Interviewer: The target is an ECF subfamily RNA polymerase sigma-70 factor from Cyclobacterium.

Target sequence: MHLHESPKLKKLIDQCCRGQTKAQYALFKQTYSYAMGICARFSSGPEEAKEILNDGFLKVFTQIKRYSPDLSFAGWIRRIMINTAIDHYRKNKKYTESHTGIEQVPDRPDMNHTLAQMHSEDILQLVQDLPPAYRMVFTLHVVEEFSHKEIAGILGISMGTSKSNLSKARLRLQQALNKISTSTEQVYGKE

Starting binder: MELKEFRKKLKKGMTLKEAIKAADEVLKDKKQDEAIDVMFLGVAYKDFKDFKFLKYVAEKYLK

This is the structural model for those sequences.
């Protein structure tokens, strides 16, 4: 999903810099789908995506006066949302390490759809069903183009762990997709 | 074509036919891992609301 940077959008940005509440709401509405698309790929579901989105938009409106024309506004929002997602992950990782032992994330039950009937939302759900550590590396590396070296620094893991988590993420996604593509009844009786 | 170039083209915009052609160029004689990446990049950047891109890549490169 792309954010179009029209003259109307530029006017809204200027009005937001002057603190106009109606402009803030209009900017939020116009950029919501773009920003939510980013946040959702870092999230386990709609509730977490909304948390990241809301925290990100608080930063957008408090920092909009510092927006530089040298960056696209879309790129600037993307940077804020990604950084907010990373901070959210770090907070949750610290809590999990403090309060739980080793625990596997349960697999999602089978979808009742064939690949012919799937939409982008169904594919997003597969990413959201990944264990958080695998999802984080997959989204940062594959979608957001971070190198394993950058991911290692950002997440406080080794480059080897970053590569391993990516491999595990891809395997889980491939297995989920294979399950969907074979979900039409293919019954072998005993032969 | 390399996966890095595929990402750049997706960011600029591609029609469905262009995306399919580009995916074939990326995935020629490639491992299943890159097919996964290509499929999910198509969702992330193009938001192909119909299933045609996803179906094409999955059936050709993930089966």
């Amino acid at each position: 999903m792309h954010l179009h940077e029209s003259p109307k959008l530029k006017k809204l940005i200027d009005q937001c810099c002057r603190g106009q509440t109606k402009a803030q709401y209009a900017l939020f509405k116009q950029t919501y789908s773009y920003a939510m698309g980013i946040c959702a790929r870092f999230s386990s579901g709609p509730e977490e995506a909304k948390e990241i989105l809301n925290d990100g938009f608080l930063k957008v409106f408090t920092q909009i006066k510092r927006y530089s024309p040298d960056l696209s506004f879309a790129g600037w929002i993307r940077r804020i949302m990604i950084n907010t997602a990373i901070d959210h992950y770090r907070k949750n990782k610290k809590y999990t390490e403090s309060h739980t032992g080793i625990e596997q994330v349960p697999d999602r039950p089978d979808m009742n759809h064939t690949l012919a009937q799937m939409h982008s939302e169904d594919i997003l759900q597969l990413v959201q069903d990944l264990p958080p550590a695998y999802r984080m590396v997959f989204t940062l590396h594959v979608v957001e183009e971070f190198s394993h070296k950058e991911i290692a620094g950002i997440l406080g893991i080794s480059m080897g762990t970053s590569k391993s988590n990516l491999s595990k993420a891809r395997l889980r996604l491939q297995q989920a997709l294979n399950k969907i593509s074979t979900s039409t009844e293919q019954v072998y009786g005993k032969e | 074509m390399e996966l890095k170039e595929f990402r750049k083209k997706l960011k600029k915009g591609m029609t469905l036919k262009e995306a399919i052609k580009a995916a074939d160029e990326v995935l020629k004689d490639k491992k299943q891992d890159e097919a996964i990446d290509v499929m999910f990049l198509g969702v992330a950047y193009k938001d192909f609301k119909d299933f045609k891109f996803l179906k094409y890549v999955a059936e050709k490169y993930l089966k």

Designer: However plausible they seem, the structures and binding effects here are computed, not measured.

Interviewer: The first step is D37E, in the binder's third helix. D37 rests against the target's V142 and forms a salt bridge with its R170. Is the variant predicted to retain less affinity than the starting design?

Designer: Yes, it is predicted to retain less. The complex cannot be placed reliably, so the new contacts are unknown. Glutamate keeps the charge but adds a carbon, which may misalign the pairing with R170. The start remains the working design.

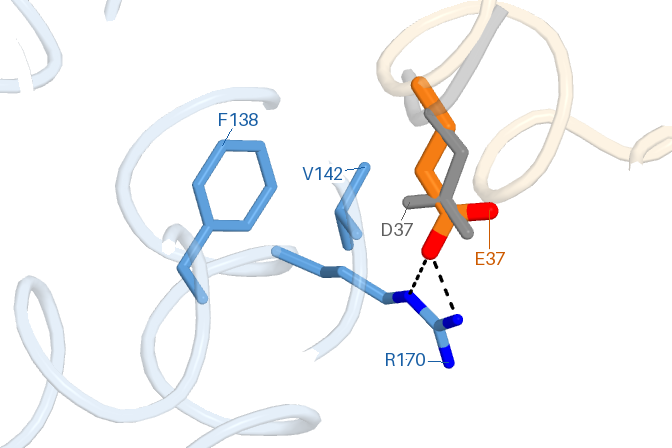
D37E near the target's F138, V142 and R170, with the old side chain gray, the new one orange and target residues blue. Throughout, dashed lines are the polar contacts of just the one model drawn; the text follows the consensus of the predictions, so the two can differ.

Interviewer: Next come I36Y and D47V together. I36, in helix 3, sits among the target's F138, R170, L173 and Q174, while D47, in a loop, hydrogen-bonds to its S120. Would the pair change predicted binding?

Designer: Yes, the binder is expected to bind far more weakly, and no trustworthy arrangement emerges. Tyrosine may be too bulky there, and valine's side chain cannot hydrogen-bond, but neither edit can be blamed alone. Both are dropped.

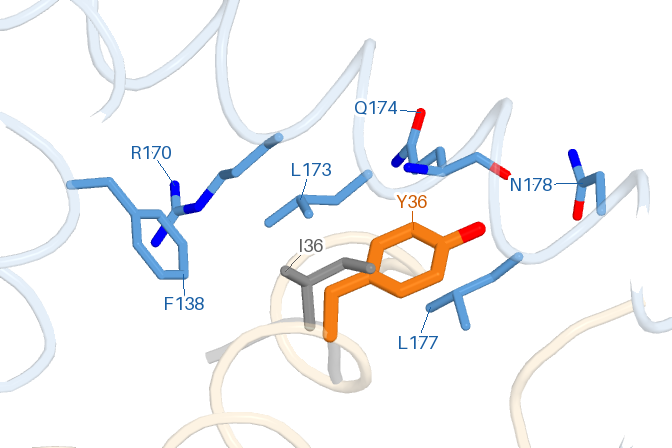
I36Y with the target's F138, R170, L173 and Q174.

Interviewer: A58, in helix 4, only grazes the target's L115. How should A58Y rank against the working design?

Designer: Above it, by prediction. Tyrosine lies against the target's L115, L177 and S181 and hydrogen-bonds to N178. Its ring probably covers greasy surface beyond alanine's reach. Elsewhere, the binder's L62 gains a backbone hydrogen bond to the target's Q174 and K63 pairs with the target's E185, while binder residues A44 and D47 lose hydrogen bonds. A58Y joins the working design.

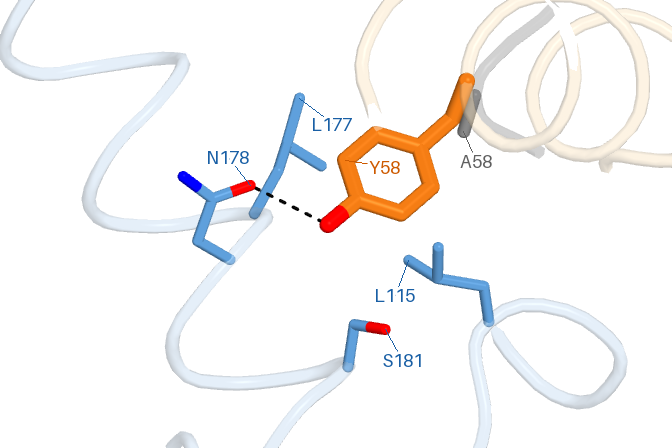
A58Y with the target's L115, L177, N178 and S181.

Interviewer: K11, in helix 1, has a salt bridge with the target's E145 and a backbone hydrogen bond to its H2. Could K11I weaken the modelled interaction?

Designer: That is unlikely; it is expected to stay similar. Isoleucine makes no lasting contact, while the binder's Y45 settles against the target's V143. The salt bridge seems dispensable, perhaps because water competes for exposed charges. K11 stays.

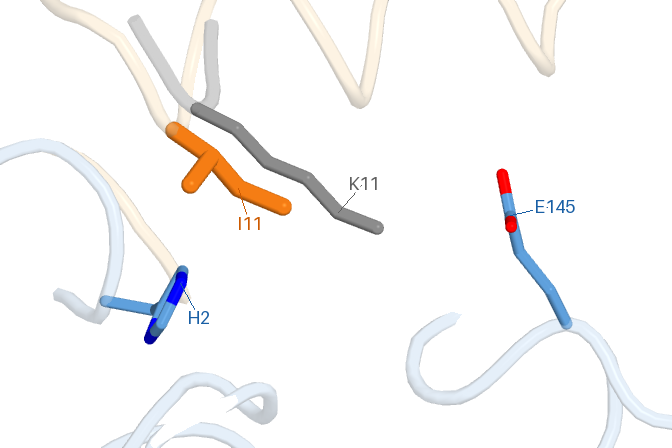
K11I with the target's H2 and E145.

Interviewer: D37A replaces the aspartate that meets the target's V142 and R170. What is its impact on computed binding strength?

Designer: Predicted strength falls steeply, and the binder's placement becomes uncertain. Alanine cannot pair with arginine, so the lost salt bridge is a likely cause. The working design keeps D37.

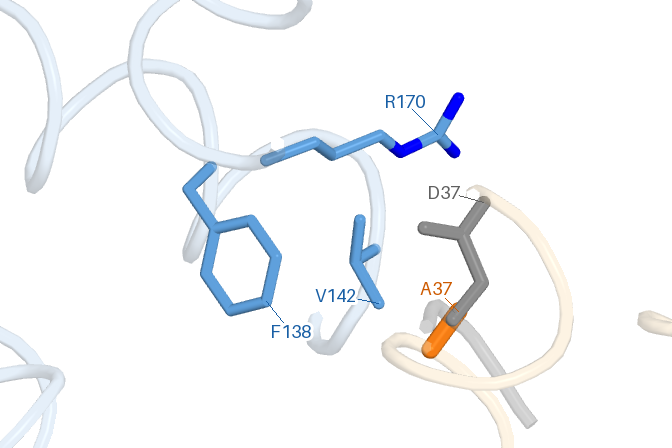
D37A with the target's F138, V142 and R170.

Interviewer: Now take M39I with F51G. M39, in helix 3, leans on the target's L177, and F51, in the loop before helix 4, on its L115 and M118. Is this variant expected to retain less affinity?

Designer: No, it is predicted to hold more. I39 only brushes L177, but G51 forms a backbone-to-backbone hydrogen bond with the target's A116. The binder's L54 now reaches the target's L115 and L177, and F40 its L126. Glycine may let the backbones approach while the shorter isoleucine makes room for L54, though the credit cannot be divided. Both edits carry forward.

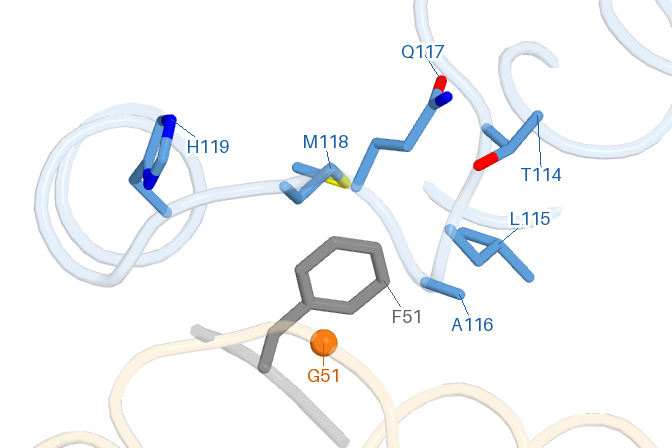
F51G with the target's L115, A116, Q117 and M118.

Interviewer: F40, in helix 3, nestles among the target's I123, L126, V127, F138 and L173. Would F40S alter predicted binding?

Designer: Yes, it is modelled as weaker. Serine touches only F138, and the binder's G51 loses its bond to the target's A116. A small polar side chain presumably leaves this hydrophobic pocket unfilled. F40 stays.

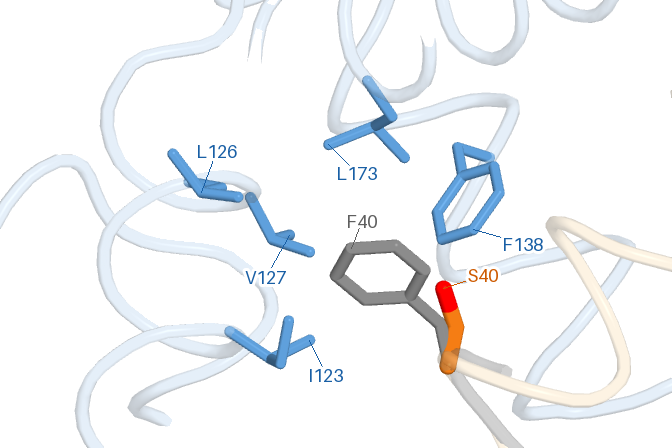
F40S with the target's I123, L126, V127, F138 and L173.

Interviewer: D37Q puts an amide in place of the acid that touches the target's V142 and pairs with R170. Where should it rank?

Designer: Far below the working design in the predictions. Glutamine still touches both residues and hydrogen-bonds to R170, but the salt bridge is gone, as is the contact between the binder's L54 and the target's L177. Both neutral replacements fare worse than glutamate did, which suggests that charge matters here. The edit is discarded.

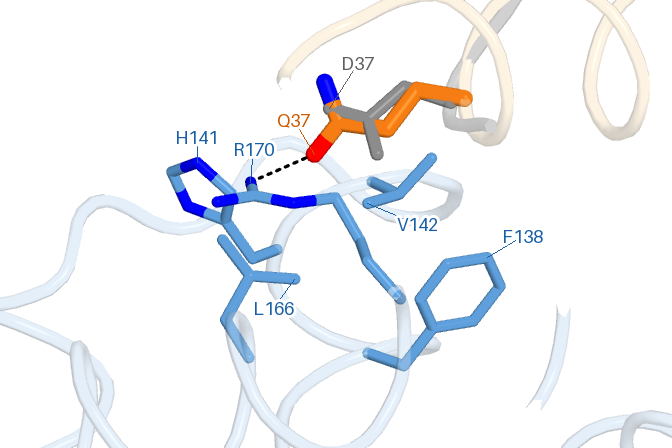
D37Q with the target's F138, H141, V142 and R170.

Interviewer: Consider I36L with Y58K. I36 contacts the target's F138, R170, L173 and Q174. Y58 covers its L115, L177 and S181 and hydrogen-bonds to N178. Could these edits weaken the modelled interaction?

Designer: Yes, they likely do. Leucine keeps R170 and Q174 but misses F138 and L173. Lysine touches L177 and hydrogen-bonds to S181, but leaves L115 and N178. Both give up hydrophobic contact, so either could be responsible. Neither is kept.

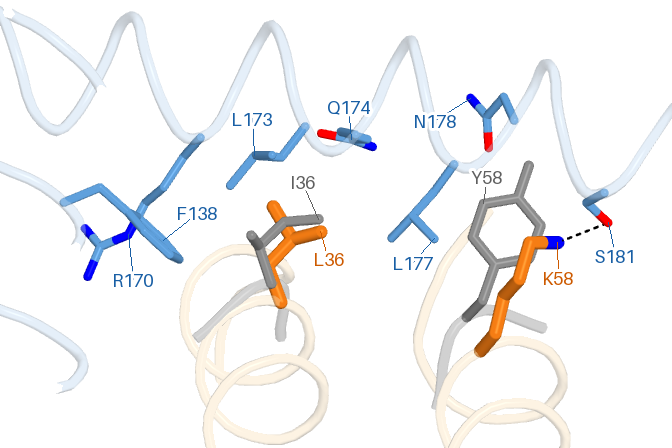
Y58K and I36L with the target's F138, R170, L173, Q174, L177, N178 and S181.

Interviewer: K46, in the loop after helix 3, has no persistent contact with the target. What does K46G do to computed binding strength?

Designer: It raises the predicted strength. Glycine makes no stable contact either. The binder's D33 and Y45 gain contact with the target's R170 and V143 respectively, while its V43 and L62 lose contacts. These shifts do not clearly explain the gain; perhaps glycine eases the turn out of the helix. K46G enters the working design.

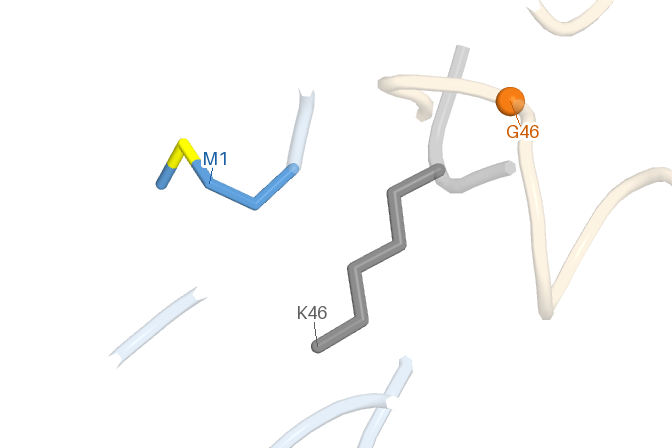
K46G with the target's M1.

Interviewer: Y45, at the end of helix 3, rests on the target's V143 and hydrogen-bonds to its backbone. Does Y45V retain less predicted affinity?

Designer: No, it is predicted to retain about the same. Valine leaves V143 and just skims the target's M1. New backbone hydrogen bonds, from the binder's K49 to the target's S120 and from L62 to the target's Q174, may compensate. The working design keeps Y45.

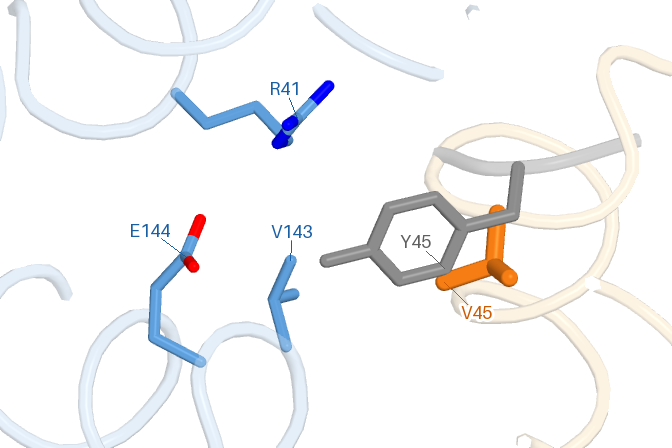
Y45V with the target's R41, V143 and E144.

Interviewer: The loop residue G51 now hydrogen-bonds, backbone to backbone, with the target's A116 and M118. Would G51P make the modelled binding any different?

Designer: Yes, it is expected to be weaker. Proline touches A116, Q117 and M118 without those bonds, and the binder's K55 comes away from the target's L115 and A116. Proline has no backbone NH and restricts the loop's shape, which probably spoils the pairing. G51 stays.

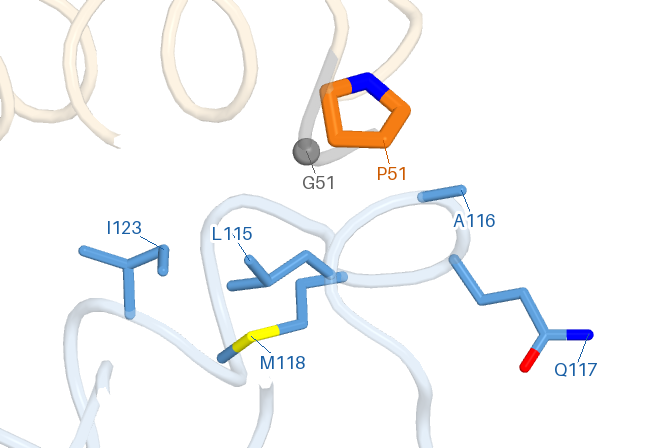
G51P with the target's A116, Q117 and M118.

Interviewer: D37E returns, this time on the current working design, where D37 still touches the target's V142 and pairs with R170. How should it rank?

Designer: Below the working design, as computed. Glutamate keeps both the V142 contact and the salt bridge, so the contacts alone do not explain the drop. The longer side chain may fit with more strain. D37 is retained.

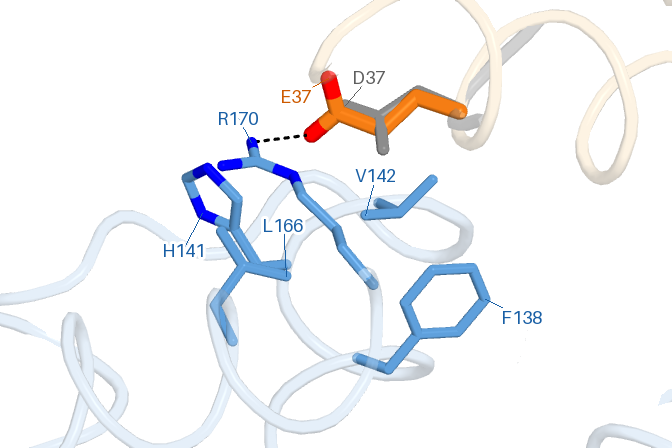
D37E with the target's F138, H141, V142 and R170.

Interviewer: D50I and G51S change neighbouring loop positions. D50 lightly touches the target's A116 and M118, and G51 bonds to their backbones. Could the pair weaken the predicted interaction?

Designer: Probably not; it should stay similar. Isoleucine lies against the target's H119, S120 and I123. Serine touches A116 and M118 and hydrogen-bonds to the A116 backbone, while the binder's K55 loses its contacts. Gains and losses may cancel, and the working design is unchanged.

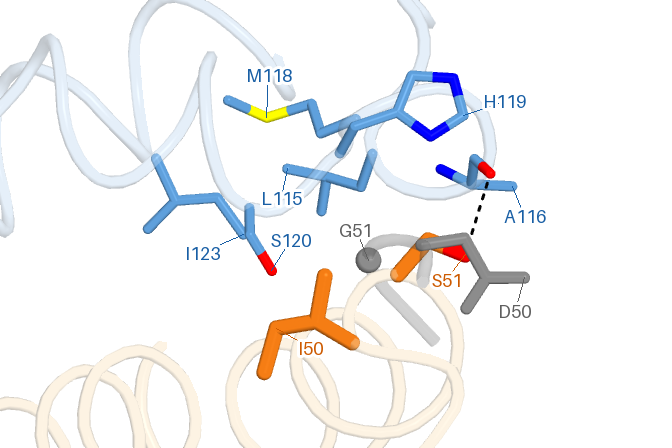
G51S and D50I with the target's A116, M118, H119, S120 and I123.

Interviewer: Now I36L comes with L62K. I36 sits against the target's F138, R170, L173 and Q174, and L62, in helix 4, hardly reaches Q174. What is the impact on computed binding strength?

Designer: Predicted strength drops sharply. Leucine again loses F138 and L173, and lysine only grazes the target's N178, S181 and E185. The repeated loss suggests that isoleucine's branching fits better, but I36L never appears alone, and L62K may contribute. Both are rejected.

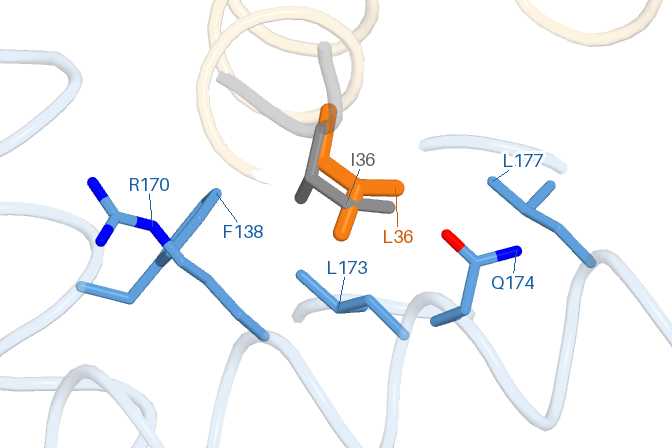
I36L with the target's F138, R170, L173 and Q174.

Interviewer: Which design comes out best overall?

Designer: The one carrying M39I, K46G, F51G and A58Y. It is predicted to bind far better than the start, with a confidently modelled interface.

Its sequence: MELKEFRKKLKKGMTLKEAIKAADEVLKDKKQDEAIDVIFLGVAYGDFKDGKFLKYVYEKYLK

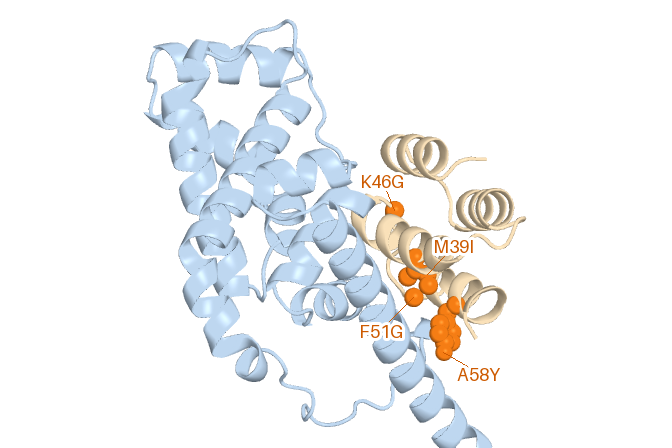
The final complex, with the target pale blue, the binder pale orange and side chains that differ from the start as orange spheres.

Interviewer: What does this target want from a binder?

Designer: The predictions favor an interface built on helices 3 and 4. Binder position 37 needs a short, negatively charged aspartate facing the target's R170. Position 40 suits a large hydrophobic side chain, such as phenylalanine, in the pocket around the target's I123, V127 and F138. Tyrosine at 58 covers the target's L115 and L177, alongside the binder's L54, and bonds to its N178. Isoleucine looks safest at 36, although that evidence comes only from paired edits.

In the loop, the predictions favor glycine at 46 and, together with I39, glycine at 51, where the backbone can pair with the target's A116 and M118. Positions 11 and 45 appear more forgiving. They argue against lengthening or neutralizing D37, putting a small polar residue at 40, or placing proline at 51.